Designing a minibinder against a SUKH-3 immunity protein

The target is a SUKH-3 immunity protein from Lentzea, or possibly one domain of it. The binding site combines a few strands with the loops around them, and the binder is a helical protein of 94 residues.

Target sequence: MSPRFSPDVEQRLRRAGWFPGREVDTEAWRVPLEEEGFVFPDVVVRFLREFNDLYLVHDGRGVDVGRQPVEFDPTLAVGEVDRFEAWGADVGRTIAPLGELERGMFFLGMDETGEIYLVSNWAARYGVGDAGLERLLLGYRGEELPQ

Starting binder sequence: SLEESFDEFRLKIPEDKDEDPSDDEIRDFFKSLKELIEEVEEAFDDDDEEVRREVKQLLRSLDKYYYNLRGDESFEEIRDFLREIYDRLKRLVE

On the target, the strands contribute Leu101, Met105, Phe106, Leu118 and Tyr126. The loops add the stretch from Arg61 to Gly66, along with Glu102, Arg103, Ser120, Asn121, Trp122, Arg141, Glu144 and some of their neighbors.

All structures and outcomes here are computed predictions, not measurements. Each trial makes one replacement in the template, meaning the best binder so far, and is compared with it.

1. Consider L59V, in the binder's third helix. Does it raise, lower or preserve predicted binding? It preserves it. Leu59 packs against the target's Asn121, whereas the shorter valine only grazes that residue. Loosening this contact costs nothing evident, which suggests that it contributes little. The template keeps leucine.

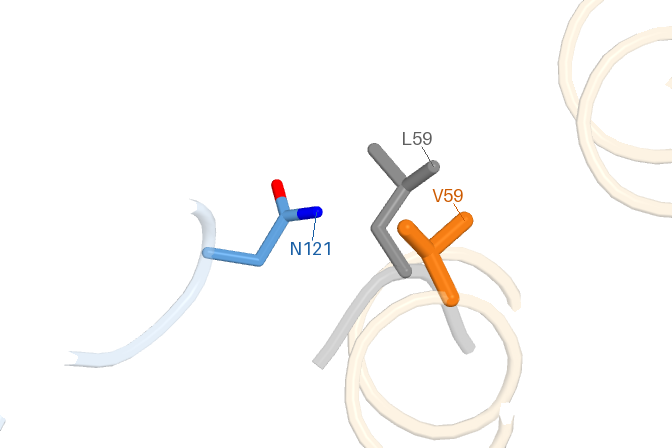
L59V beside the target's Asn121, with the old side chain in gray, the new one in orange and target residues in blue. Here and below, any dashes link polar atoms that lie close in one sampled model; the text follows the consensus of the predictions, so the two can differ.

2. How is predicted binding affected by N68S, at the end of the third helix? It isn't, really. Serine makes a hydrogen bond to the target's Arg141, as asparagine does. The binder's neighboring Tyr67 gains contacts with the target's Val65 and the backbone of Tyr140, without a net benefit. Either small polar side chain seems adequate, and Asn68 stays.

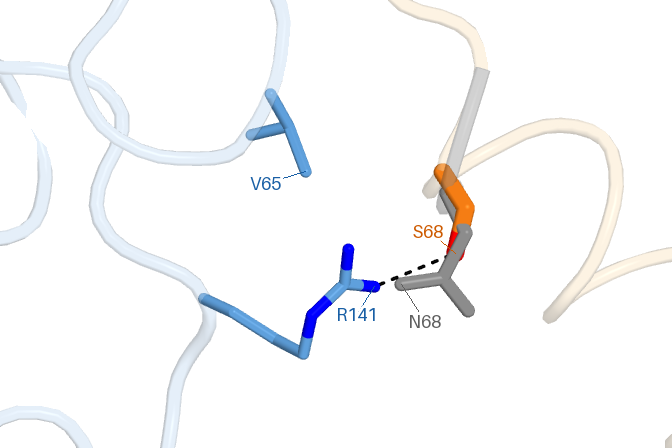
N68S with the target's Val65 and Arg141.

3. Does R27E, in the second helix, affect how the binder holds the target? It seems to: predicted binding weakens. Arg27 forms a salt bridge with the target's Glu102 and a hydrogen bond to the backbone of Arg103, despite lying near that residue's positive charge. Glutamate gives up both and pairs with the Arg103 side chain. Meanwhile the binder's Asp24 loses its own salt bridge to Arg103, and its Lys31 picks up the backbone bond. The new charge pair may merely displace an existing one, so the template retains Arg27.

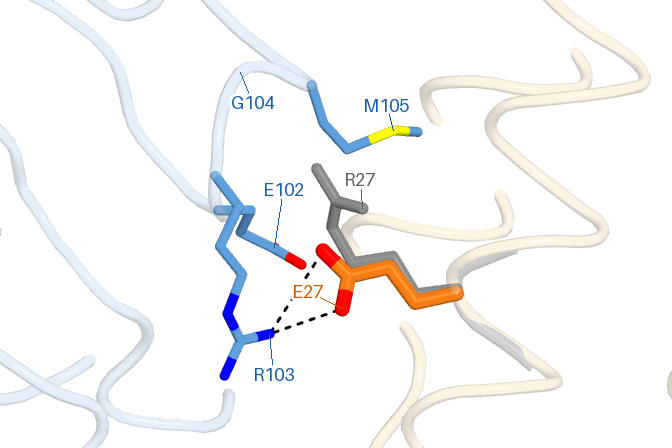
R27E with the target's Glu102, Arg103, Gly104 and Met105.

4. Does G71E, in the loop after the third helix, make a better or a worse binder? Neither; the prediction stays comparable. Gly71 has no lasting contact with the target, while glutamate forms a salt bridge with the target's Arg61. However, the binder's Arg27, Tyr67 and Arg70 let go of the target's Glu102, Leu101 and Asp64, respectively. Gains and losses may cancel, and the replacement is not carried forward.

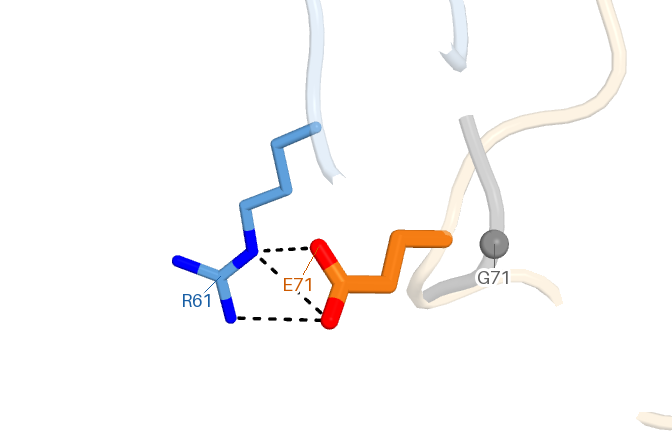
G71E with the target's Arg61.

5. What does D63E, in the third helix, do to predicted affinity? It raises it. Asp63 packs on the target's Phe106 and hydrogen-bonds to Ser120 and Asn121. Glutamate keeps these interactions and also packs against Asn121 and Trp122, while the binder's Arg60 settles onto Asn121. The extra methylene probably fills the space better while leaving the carboxylate within reach of its partners. The gain comes even though the binder's Arg27 loses its salt bridge to the target's Glu102, and Arg70 its bond to the target's Asp64 backbone. Glu63 joins the template.

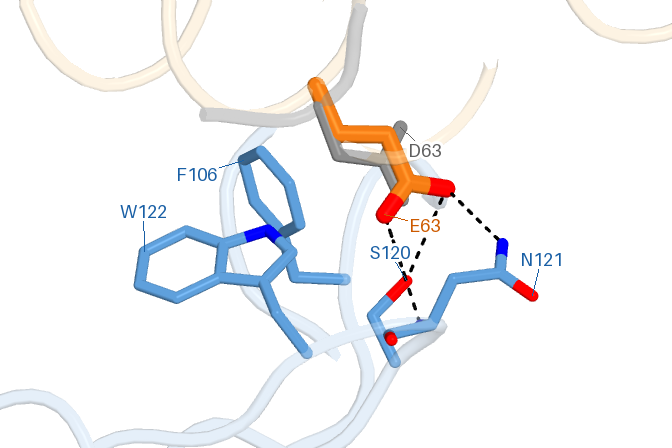
D63E with the target's Phe106, Ser120, Asn121 and Trp122.

6. Would R70N, in the loop after the third helix, disrupt binding? No, it is predicted to enhance it. In the template, Arg70 only brushes the target's Arg61 and Asp64. Asparagine hydrogen-bonds to the target's backbone at Gly62, Asp64 and Gly66, and packs on Val65. The binder's own backbone joins in, bonding to the target's Arg61 from positions 70 and 71 and to Gly66 from Leu69. A short, neutral amide likely suits this loop because it can pair with exposed peptide groups without bringing a positive charge near Arg61. The template takes on Asn70.

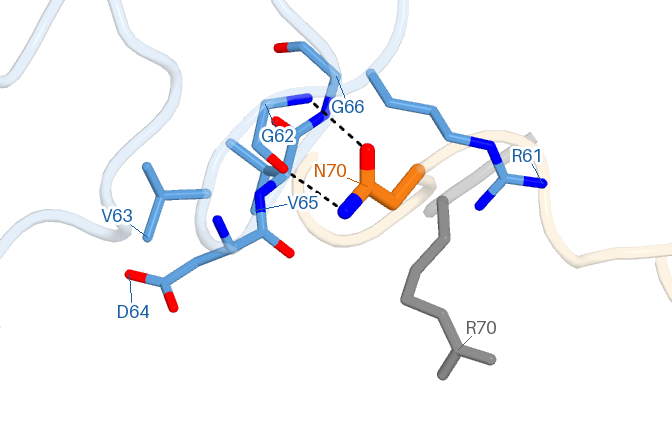
R70N with the target's loop from Arg61 to Gly66.

7. Consider R53E, earlier in the third helix. Does predicted binding rise, fall or hold? It holds. Neither arginine nor glutamate makes a persistent contact with the target, which probably explains why even a charge reversal passes unnoticed. Arg53 remains.

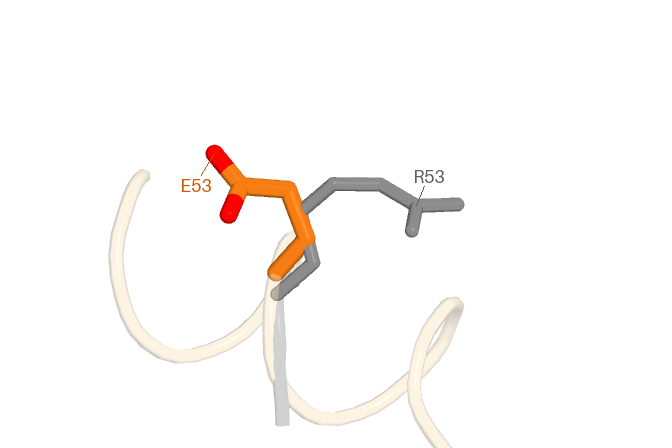
R53E, with no target residue near enough to be drawn.

8. How is predicted binding affected by K64E, in the third helix? Negatively, and by a large margin. Lys64 lies against the target's Trp122 and forms a salt bridge with Glu144. Glutamate still packs on the tryptophan but places a negative charge beside Glu144. Farther away, the binder's Arg60 loses its packing on the target's Asn121, and the backbone bonds from Asn70 and Gly71 to the target's Arg61 disappear. Turning attraction into repulsion appears to unsettle the wider interface. The template keeps Lys64.

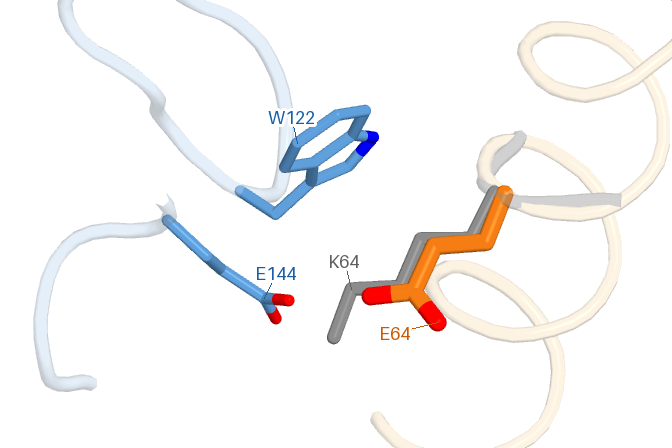
K64E with the target's Trp122 and Glu144.

9. Does D23G, in the second helix, affect how the binder holds the target? It doesn't appear to in the prediction. Position 23 has no stable contact with the target as either aspartate or glycine, so removing the side chain seems to take nothing from the interface. The template is unchanged.

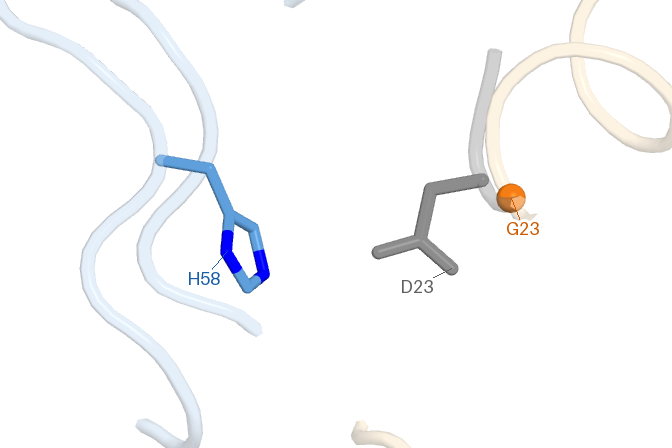
D23G with the target's His58.

10. Does Y66R, in the third helix, make a better or a worse binder? A better one, as modelled. Tyr66 hydrogen-bonds to the target's Glu102 and packs on Glu102, Met105 and Phe106. Arginine gives up Phe106 but keeps the other packing and forms a salt bridge with Glu102. The binder's Arg27 also shifts, moving off the target's Arg103 backbone and away from its like charge to pack on His58, Pro69 and Glu102. Arginine plausibly fits position 66 because its hydrocarbon stem can rest on methionine while its tip meets the acid, though the shift of Arg27 may also help. Arg66 enters the template.

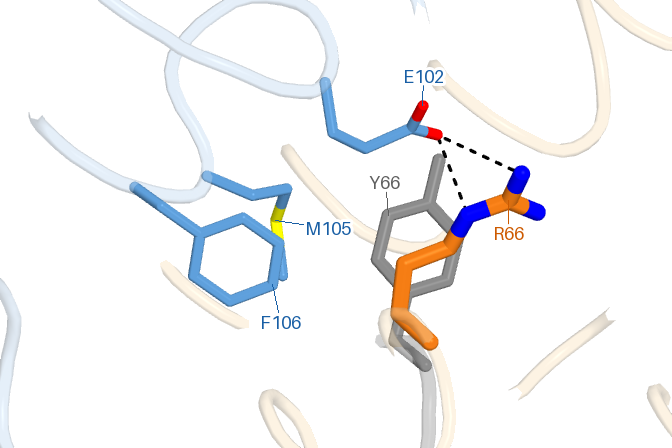
Y66R with the target's Glu102, Met105 and Phe106.

11. What does D28S, in the second helix, do to predicted affinity? It leaves it about the same. Asp28 forms a salt bridge with the target's Arg103, and serine makes no lasting contact. The bridge seems dispensable, perhaps because the binder's Asp24 also pairs with that arginine. The template retains Asp28.

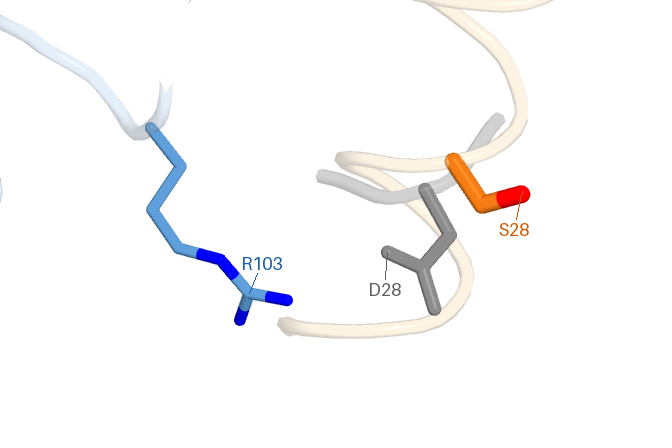
D28S with the target's Arg103.

12. Would K31R, also in the second helix, disrupt binding? No, predicted binding looks undisturbed. Lysine and arginine both skim the target's Arg103, Gly104 and Met105. The charge is conserved and neither side chain engages firmly, so there is probably little to distinguish them. Lys31 stays.

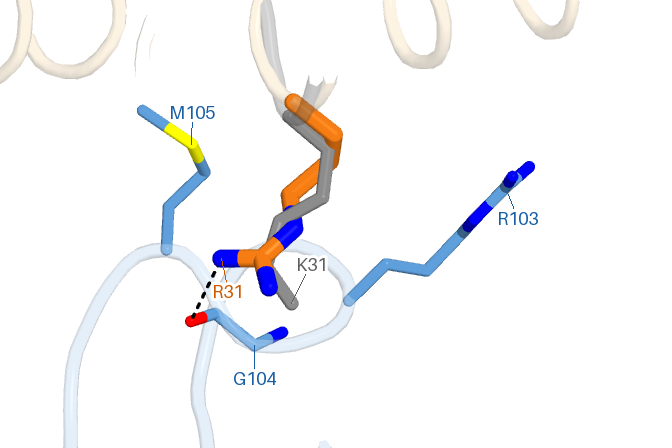
K31R with the target's Arg103, Gly104 and Met105.

13. Consider Y67D, near the end of the third helix. Does it raise, lower or preserve predicted binding? It lowers it sharply. Tyr67 packs among the target's Leu101, Phe106, Leu118, Trp122 and Arg141. It also hydrogen-bonds to Tyr126 and the backbone of Gly142, and its own backbone bonds to the target's Gln68. Aspartate sustains none of this, and the binder's Arg27, Arg66 and Asn70 lose contacts too. A small, charged side chain is poorly suited to such a largely hydrophobic pocket, and the spreading losses suggest that tyrosine anchors the binder. Tyr67 is kept.

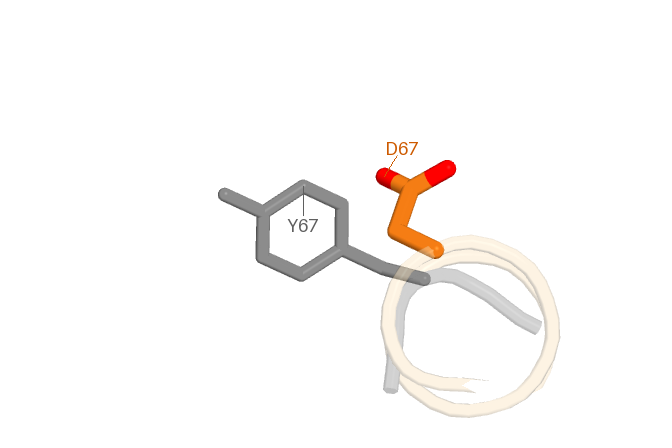
Y67D, with the old binder laid onto the new pose and no target residue near enough to be drawn.

14. How is predicted binding affected by D72G, in the loop after the third helix? Hardly at all. Asp72 forms a salt bridge with the target's Arg61, which glycine scarcely reaches, and the binder's Asn70 also loses its backbone bond to that arginine. The contacts alone do not explain why these losses are tolerated. The template keeps Asp72.

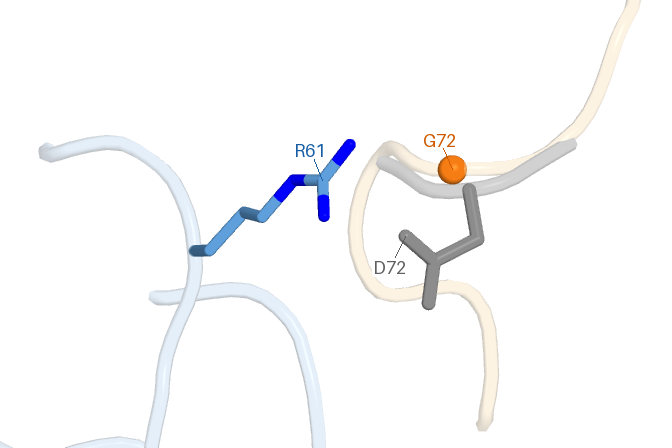
D72G with the target's Arg61.

15. Does D24E, in the second helix, affect how the binder holds the target? It doesn't appear to, as modelled. Both acids form a salt bridge with the target's Arg103. With glutamate, the binder's Arg27 and Asp28 lose their contacts with Arg103, and Gly71 its bond to the target's Arg61, at no evident cost. Either length seems to serve here, and Asp24 remains.

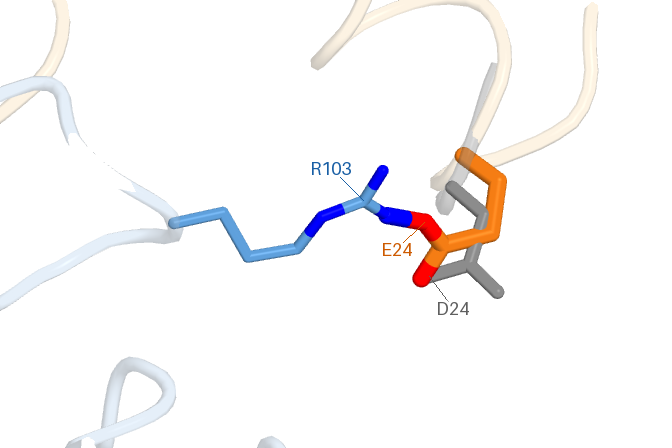
D24E with the target's Arg103.

16. Does L69F, just after the third helix, make a better or a worse binder? Neither; predicted binding is comparable. Leucine and phenylalanine make the same backbone-to-backbone hydrogen bond with the target's Gly66. The target's Gln68 trades a bond with the binder's Tyr67 for one with Arg27, which again lies near the like charge of the target's Arg103. Position 69 seems to act through its main chain, so a ring adds little. Leu69 stays.

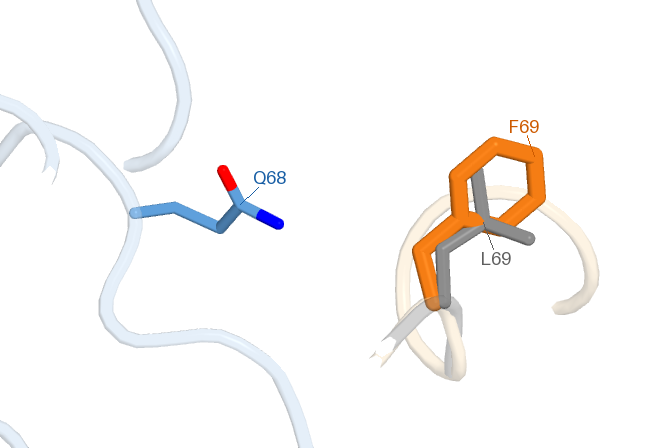
L69F with the target's Gln68.

The best design overall carries D63E/Y66R/R70N. It is predicted to bind far better than the starting design, and its interface is modelled with confidence.

Final binder sequence: SLEESFDEFRLKIPEDKDEDPSDDEIRDFFKSLKELIEEVEEAFDDDDEEVRREVKQLLRSLEKYRYNLNGDESFEEIRDFLREIYDRLKRLVE

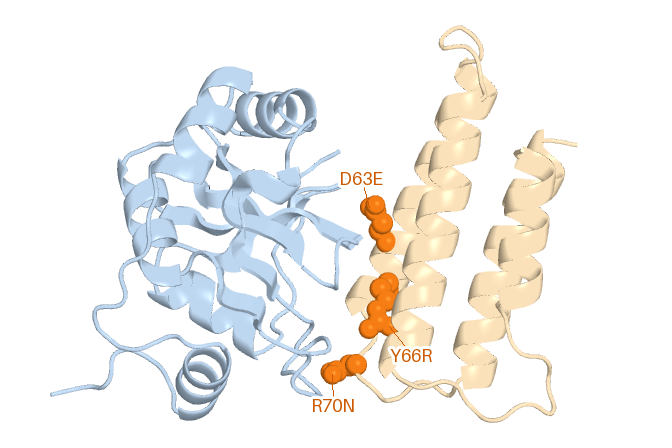
The final complex, with the target in pale blue, the binder in pale orange and the side chains that differ from the start as orange spheres.

The predictions favor an interface built around the binder's third helix and the loop after it. Position 67 calls for a large aromatic side chain such as tyrosine, which fills the pocket by the target's Leu101, Phe106, Leu118 and Trp122 and bonds to Tyr126. Position 64 suits a positive side chain facing the target's Glu144. At 63, glutamate does better than aspartate beside the target's Ser120, Asn121 and Trp122. Arginine is favored at 66, beside the target's Glu102 and Met105, and a short amide at 70, against the backbone of the target's Gly62 to Gly66 loop. On the second helix, arginine is preferred to glutamate at 27.

The replacements tried at binder positions 23, 24, 28, 31, 53, 59, 68, 69, 71 and 72 make little predicted difference, even when they add or remove a salt bridge to the target's Arg61 or Arg103. What the predictions warn against is an acidic side chain at 27 and, above all, at 64 or 67.